Q: What is the target?

A: It is a ferredoxin from Pseudomonadota, possibly a single domain of the full protein.

Q: Which site are we looking at, and what are the starting sequences?

A: The site combines a pair of strands with nearby loops and helices, and carries aromatic, acidic and basic side chains. The binder is a nanobody of 115 residues. Numbering runs sequentially along each chain and follows no antibody scheme.

Target: MAVLSEVKMQSNPPTLITDGAGVEALCQSCGVCCSTFRISFYWGETTAAEGGFVPVELTEQMNLYRSCMKGSSQSKPRCIALAGNLGESVTCTVYENRPSPCREYDVFDAQGELNPRCNQARAKHGFEPLNVRFVPKTTA

Starting nanobody: EVQLVESGGGLVQTGDSLRLSCAASGSTYGVHLMAWFRQAPGKQRELVARVTKKGRTGYADFAKVRFTISRDTAKQTVYLQMSSLRPEDTAVYYCAVFDIYDDYWGQGTQVTVSS

Computed backbone of the complex, before any changes:
């Protein structure tokens, strides 16, 4: 009787990420967003425009104003610049010249909580959710 | 959905200054770039200035000296300070917001610079 003790749902303690290098290493162990989302941005960020830096040859124009990274706008997306194995070790071959959606992506919010898009994308690829928190720095 | 409200356009004289404002509202979490474009009659719409969520700016060559883009992140508002205006700056100025899925445009505000 009472065959199941009621176990309160507790997450295991999160892995604490404490700095930008830690965030970068986390993303290099994952890579799933680069294989989930259409990576699109204003075409003037490409080398086709004055002051652009995203290699235009790695992009395709989607409309008058927007380009995307090749590979990212298809039914099973994978950004052309993603090298390596999802969930293990990946790199971006154009890291220093990333388009703004990648450069400006907040992995953690202001409260140190993981961006929900990360685990939503991982679920689509059959990966376990990341159990991480960013430890906010003490304000000055 | 993002909604954009532009203001600050008008008729001014050569040498005057104007400040354009664009307030963004709605679902803005994915917004990574806010920008000003302009379109003069018979010309293609062209970038004036852009600013990223984290504050990095970029300018067209004609704007580098005379125009300043800024943003108020608390209000999701982007500004374009235009100084030393010239007749060739006459155009409809459009606010644009780019998120990961879609781009959003205001209806534009007319700036007319008389000689």
């Amino acid at each position: 009787m009472a065959v199941l003790s009621e176990v309160k749902m507790q997450s295991n303690p999160p892995t604490l990420i404490t700095d930008g290098a830690g965030v970068e290493a986390l993303c290099q162990s994952c890579g799933v967003c680069c294989s989930t989302f259409r990576i699109s941005f204003y075409w003037g960020e490409t080398t086709a425009a004055e002051g652009g830096f995203v290699p235009v040859e790695l992009t395709e124009q989607m409309n008058l104003y927007r380009s995307c990274m090749k590979g990212s706008s298809q039914s099973k997306p994978r950004c052309i610049a993603l090298a390596g194995n999802l969930g293990e070790s990946v790199t971006c071959t154009v890291y220093e010249n990333r388009p703004s959606p990648c450069r400006e992506y907040d992995v953690f919010d202001a409260q140190g909580e993981l961006n929900p898009r990360c685990n939503q994308a991982r679920a689509k690829h059959g990966f376990e959710p990341l159990n991480v928190r960013f430890v906010p720095k003490t304000t000055a | 959905e993002v909604q954009l409200v532009e203001s600050g356009g008008g008729l001014v004289q050569t040498g005057d200054s104007l400040r354009l404002s664009c307030a963004a509202s709605g679902s803005t979490y994915g917004v990574h770039l806010m920008a000003w474009f302009r379109q003069a009659p018979g010309k293609q719409r062209e970038l004036v200035a852009r600013v990223t969520k984290k504050g990095r700016t970029g300018y067209a060559d004609f704007a580098k000296v005379r125009f300043t883009i800024s943003r108020d992140t608390a209000k999701q508002t982007v500004y374009l300070q235009m100084s030393s205006l010239r007749p060739e700056d006459t155009a409809v100025y459009y606010c644009a917001v780019f998120d990961i899925y879609d781009d959003y445009w205001g209806q534009g505000t007319q700036v007319t610079v008389s000689s």

All structures and binding outcomes here are computed predictions, and none is an experimental measurement. The starting nanobody, our first baseline, has no reliable placement on the target.

Q: What does D99E do, in the binder's CDR3?

A: Predicted affinity stays about the same. The replacement keeps the negative charge and adds one carbon of reach. E99 is modelled with a backbone hydrogen bond to target R66, but that bond needs no particular side chain, and the mutant is not kept.

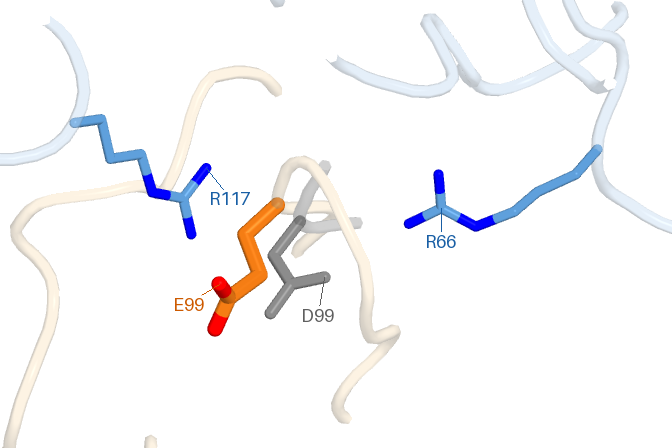
D99E is shown with target R66 and R117, with the old side chain in gray, the new one in orange and target residues in blue. Throughout, dashed lines are the polar contacts of just the one model drawn; the text follows the consensus of the predictions, so the two can differ.

Q: And R50N, in CDR2?

A: This mutant is predicted to weaken binding. A long, positive side chain becomes short and neutral. Neither version settles into a dependable position, so no contact explains the loss. R50 stays.

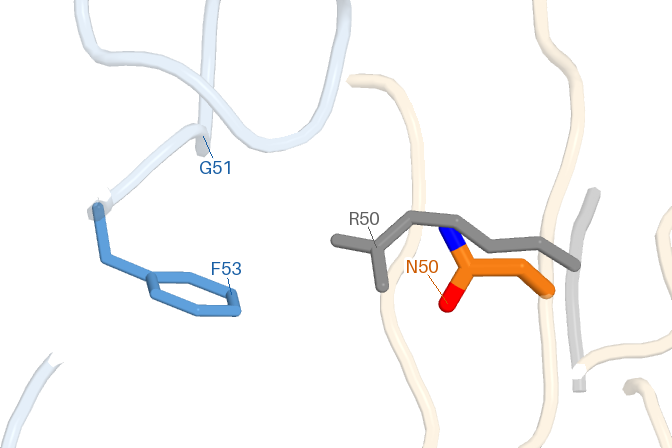
R50N is shown with target G51 and F53.

Q: What about F98V, in CDR3?

A: Predicted affinity decreases. The placement remains uncertain, though valine plainly offers less surface than an aromatic ring, which may be the cost. The baseline keeps F98.

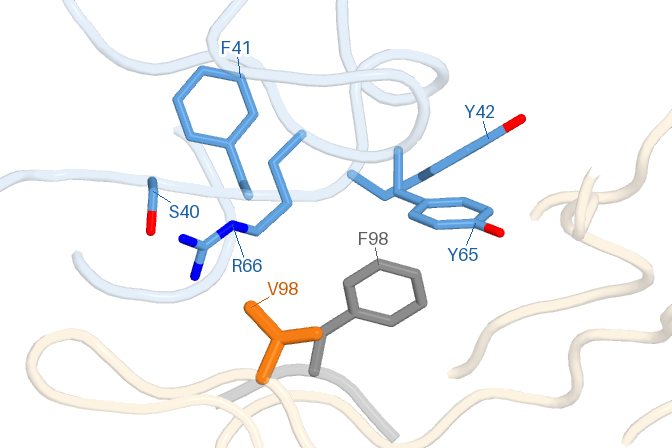
F98V appears alongside target S40, F41, Y42, Y65 and R66.

Q: How does D102L fare, further along CDR3?

A: Predicted binding is essentially unchanged. Trading an acid for a hydrophobic side chain leaves the complex as ill-defined as before, and the replacement is dropped.

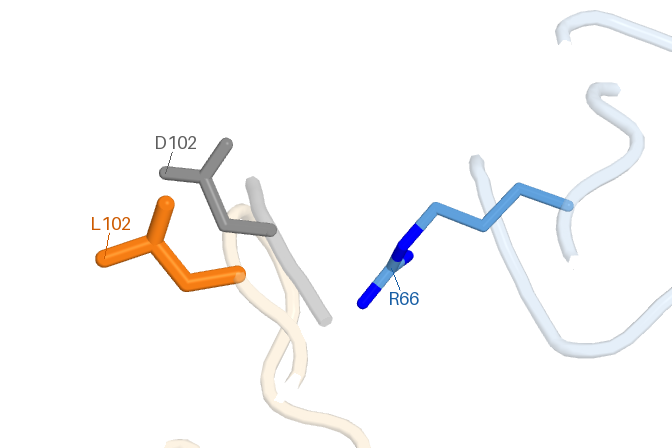
D102L is drawn with target R66.

Q: What happens with R50E, a charge reversal in CDR2?

A: It makes little difference to predicted affinity. E50 rests against target Y42 in the model, with no overall benefit, so R50 remains. Since glutamate is tolerated and asparagine is not, length may matter more here than a positive charge.

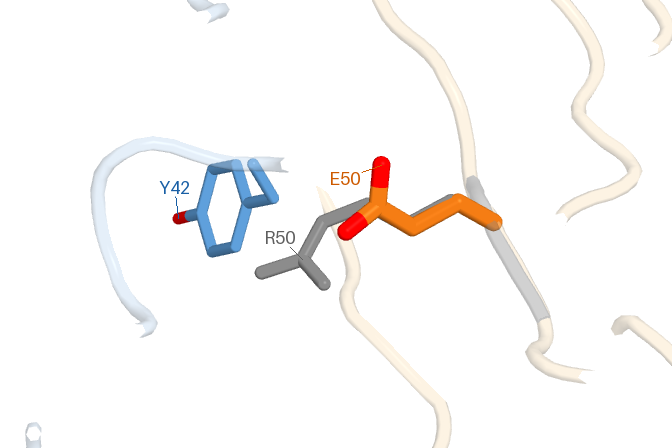
R50E is shown with target Y42, the old binder laid onto the new pose.

Q: And R50G?

A: Glycine is predicted to weaken binding, and it is not adopted. There is again no trustworthy interface to inspect. Removing the side chain does fit the idea that position 50 prefers a longer, charged residue, of either sign.

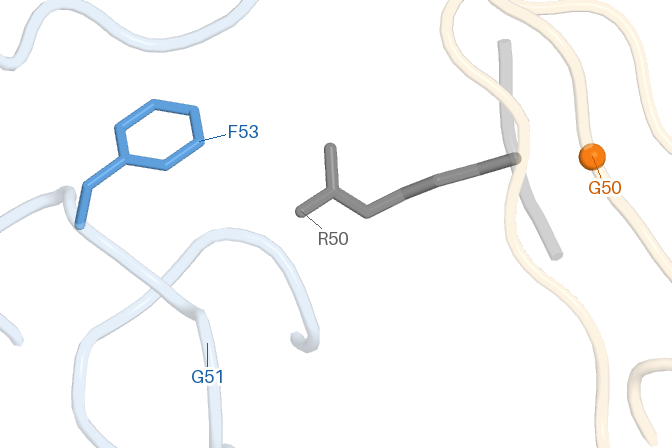
R50G is shown with target G51 and F53.

Q: What does D102K do, in CDR3?

A: Predicted affinity holds roughly level. K102 only grazes target R66, another positive residue. Acidic, hydrophobic and basic side chains all fare alike, suggesting that this position contributes little in this baseline. D102 stays.

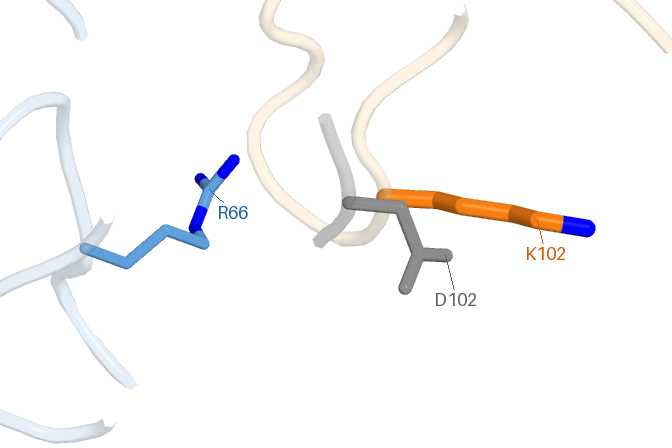
D102K is drawn with target R66.

Q: What about I100V, in the same loop?

A: There is no appreciable change in predicted binding. Valine keeps the branched, hydrophobic character with one carbon fewer, and the nanobody's position is still unresolved. I100 is retained.

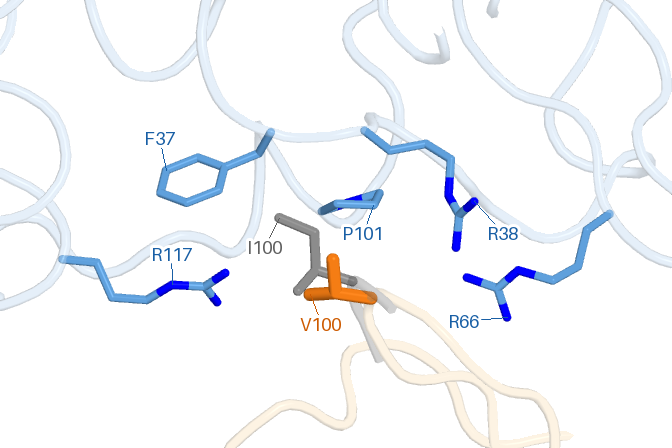
I100V appears with target F37, R38, R66, P101 and R117.

Q: How does F98Q fare?

A: Predicted affinity decreases, so F98 stays. No reliable contacts emerge. Both a small hydrophobic residue and a flexible polar one now fall short of phenylalanine, which suggests that its ring is useful.

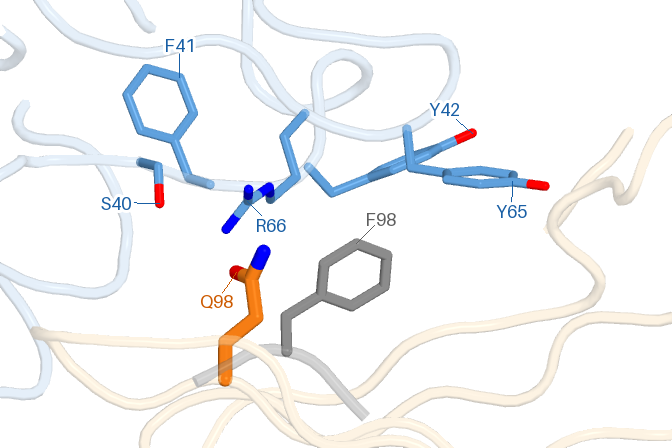
F98Q appears alongside target S40, F41, Y42, Y65 and R66.

Q: What happens with K54H, in CDR2?

A: Predicted affinity increases greatly, and this mutant becomes the baseline. The previously unplaced nanobody now docks in a defined way. H54 lies against target E104, hydrogen-bonds to it through the backbone, and also hydrogen-bonds to target D106. Histidine is less flexible than lysine and can donate a hydrogen bond to a carboxylate, which plausibly suits this acidic patch.

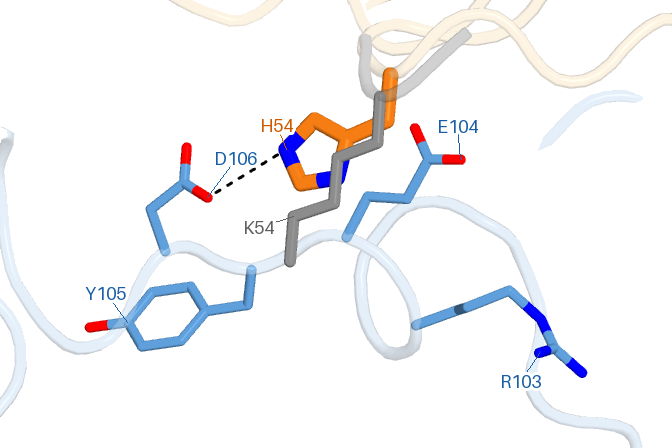
K54H is shown with target R103, E104, Y105 and D106.

Q: And H32D, in CDR1?

A: It is predicted to weaken binding severely. H32 sits against target P101, whereas with aspartate the model can no longer place the nanobody with confidence. A likely reason is that the replacement brings a negative charge close to target E104, on the same helix as P101. The baseline keeps H32.

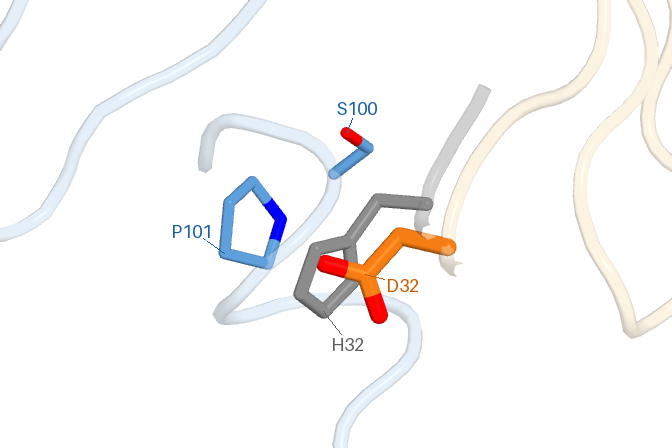
H32D is drawn with target S100 and P101.

Q: What does D103N do, in CDR3?

A: Predicted affinity rises sharply, and the replacement is carried forward with K54H. D103 only brushes target N63, Y65 and R66, while N103 settles against R66 and hydrogen-bonds to it.

An acid might seem the natural partner for arginine, but D103 forms no salt bridge. Asparagine is nearly the same size and can accept a hydrogen bond without carrying a charge. It may be easier to strip of water, and it may ease repulsion in a loop that also holds D99 and D102.

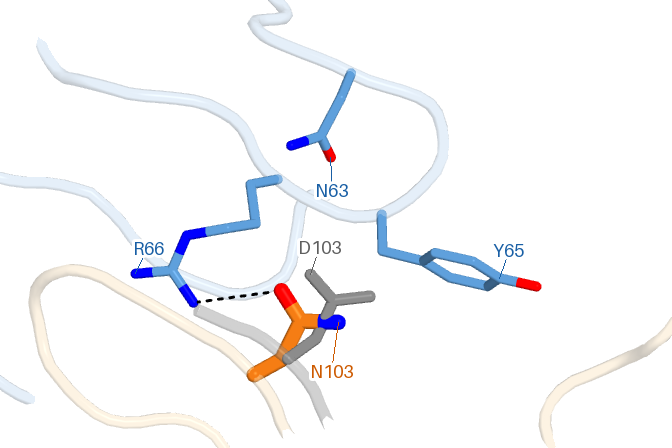
D103N is shown with target N63, Y65 and R66.

Q: What if H54K restores the original lysine in this baseline?

A: The reversal is predicted to weaken binding, so H54 stays. K54 keeps the backbone bond and close contact with target E104, and a salt bridge to D106 takes the place of histidine's hydrogen bond. Elsewhere, binder H32 gains contact with target S100 and E104, and binder F98 loses touch with target Y65.

These contacts do not clearly explain the loss. Histidine's shape may simply fit better, and an exposed salt bridge need not outdo a hydrogen bond. The complex does remain defined with lysine, which suggests that N103 helps hold it in place.

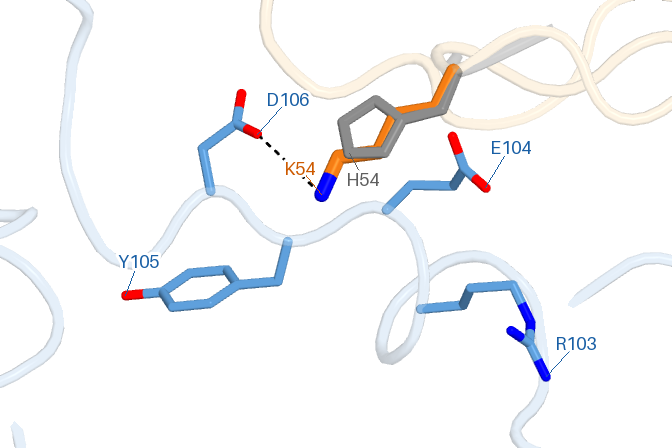
H54K is shown with target R103, E104, Y105 and D106.

Q: How does H32S fare, in CDR1?

A: Predicted affinity increases, and this mutant becomes the baseline. In the preceding baseline, H32 touches target F41 and P101 and hydrogen-bonds to S100. Serine keeps that bond, gives up F41 and nestles against S100, P101 and E104.

Other positions adjust too. Binder H54 gains a further hydrogen bond to target E104, and binder I100 gains contact with target F37 and a backbone-to-backbone bond with S40, although F98 loses contact with Y65. A smaller side chain probably lets the loops sit closer. Given the result with aspartate, it apparently needs to avoid a negative charge as well.

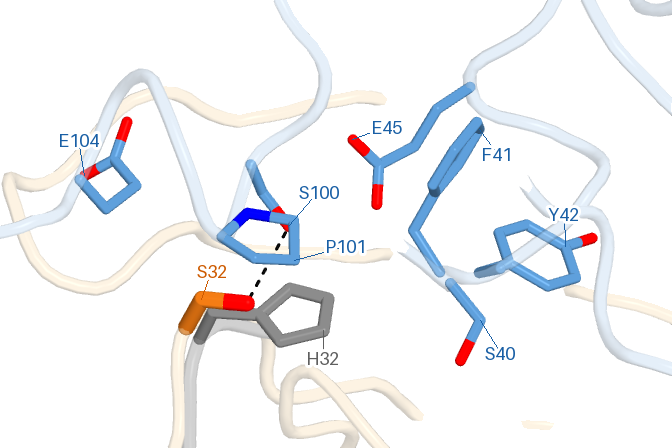
H32S appears with target S40, F41, Y42, E45, S100, P101 and E104.

Q: What about F98L, in CDR3?

A: Predicted affinity decreases steeply, and F98 is retained. Phenylalanine lies against target Y42, and with leucine the docking becomes uncertain. Leucine is hydrophobic and fairly large, so its result, together with those of valine and glutamine, points to a need for the flat aromatic ring.

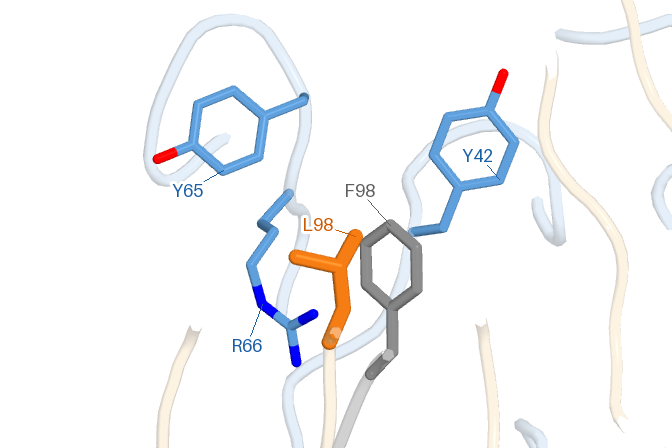
F98L is drawn with target Y42, Y65 and R66.

Q: Which design is best overall?

A: It is H32S+K54H+D103N, which has a confidently modelled interface and far higher predicted affinity than the start.

Final nanobody: EVQLVESGGGLVQTGDSLRLSCAASGSTYGVSLMAWFRQAPGKQRELVARVTKHGRTGYADFAKVRFTISRDTAKQTVYLQMSSLRPEDTAVYYCAVFDIYDNYWGQGTQVTVSS

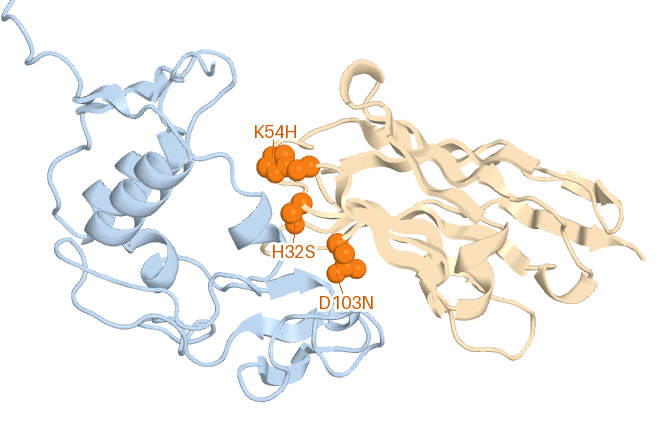
The whole final complex is shown with the target in pale blue, the binder in pale orange and the side chains that differ from the start as orange spheres.

Q: What does this target want from a binder?

A: At the acidic patch of target E104 and D106, the predictions favor hydrogen-bond donors. Histidine is preferred to lysine at binder position 54, supported by T52 bonding to E104 and K53 forming a salt bridge with D106. Beside target S100 and P101, they favor a small, neutral serine at binder position 32.

Target Y42 and Y65 call for hydrophobic and aromatic partners. Binder L33, F37, L47 and F98 gather around Y42, while binder F37 and W105 meet Y65. Of these, only position 98 is varied, and it prefers phenylalanine.

Along target F37 to S40, binder I100 and Y101 supply nonpolar contact and backbone hydrogen bonds. Target R66 bonds to the CDR3 backbone and favors a neutral asparagine at binder position 103. Binder R50 reaches the backbone of target G44 and G51.

The predictions argue against aspartate at binder positions 32 and 103, asparagine or glycine at 50, and losing the ring at 98. The neutral results at 99, 100 and 102 all come from a baseline without a settled position, so they say little about what the final interface would tolerate.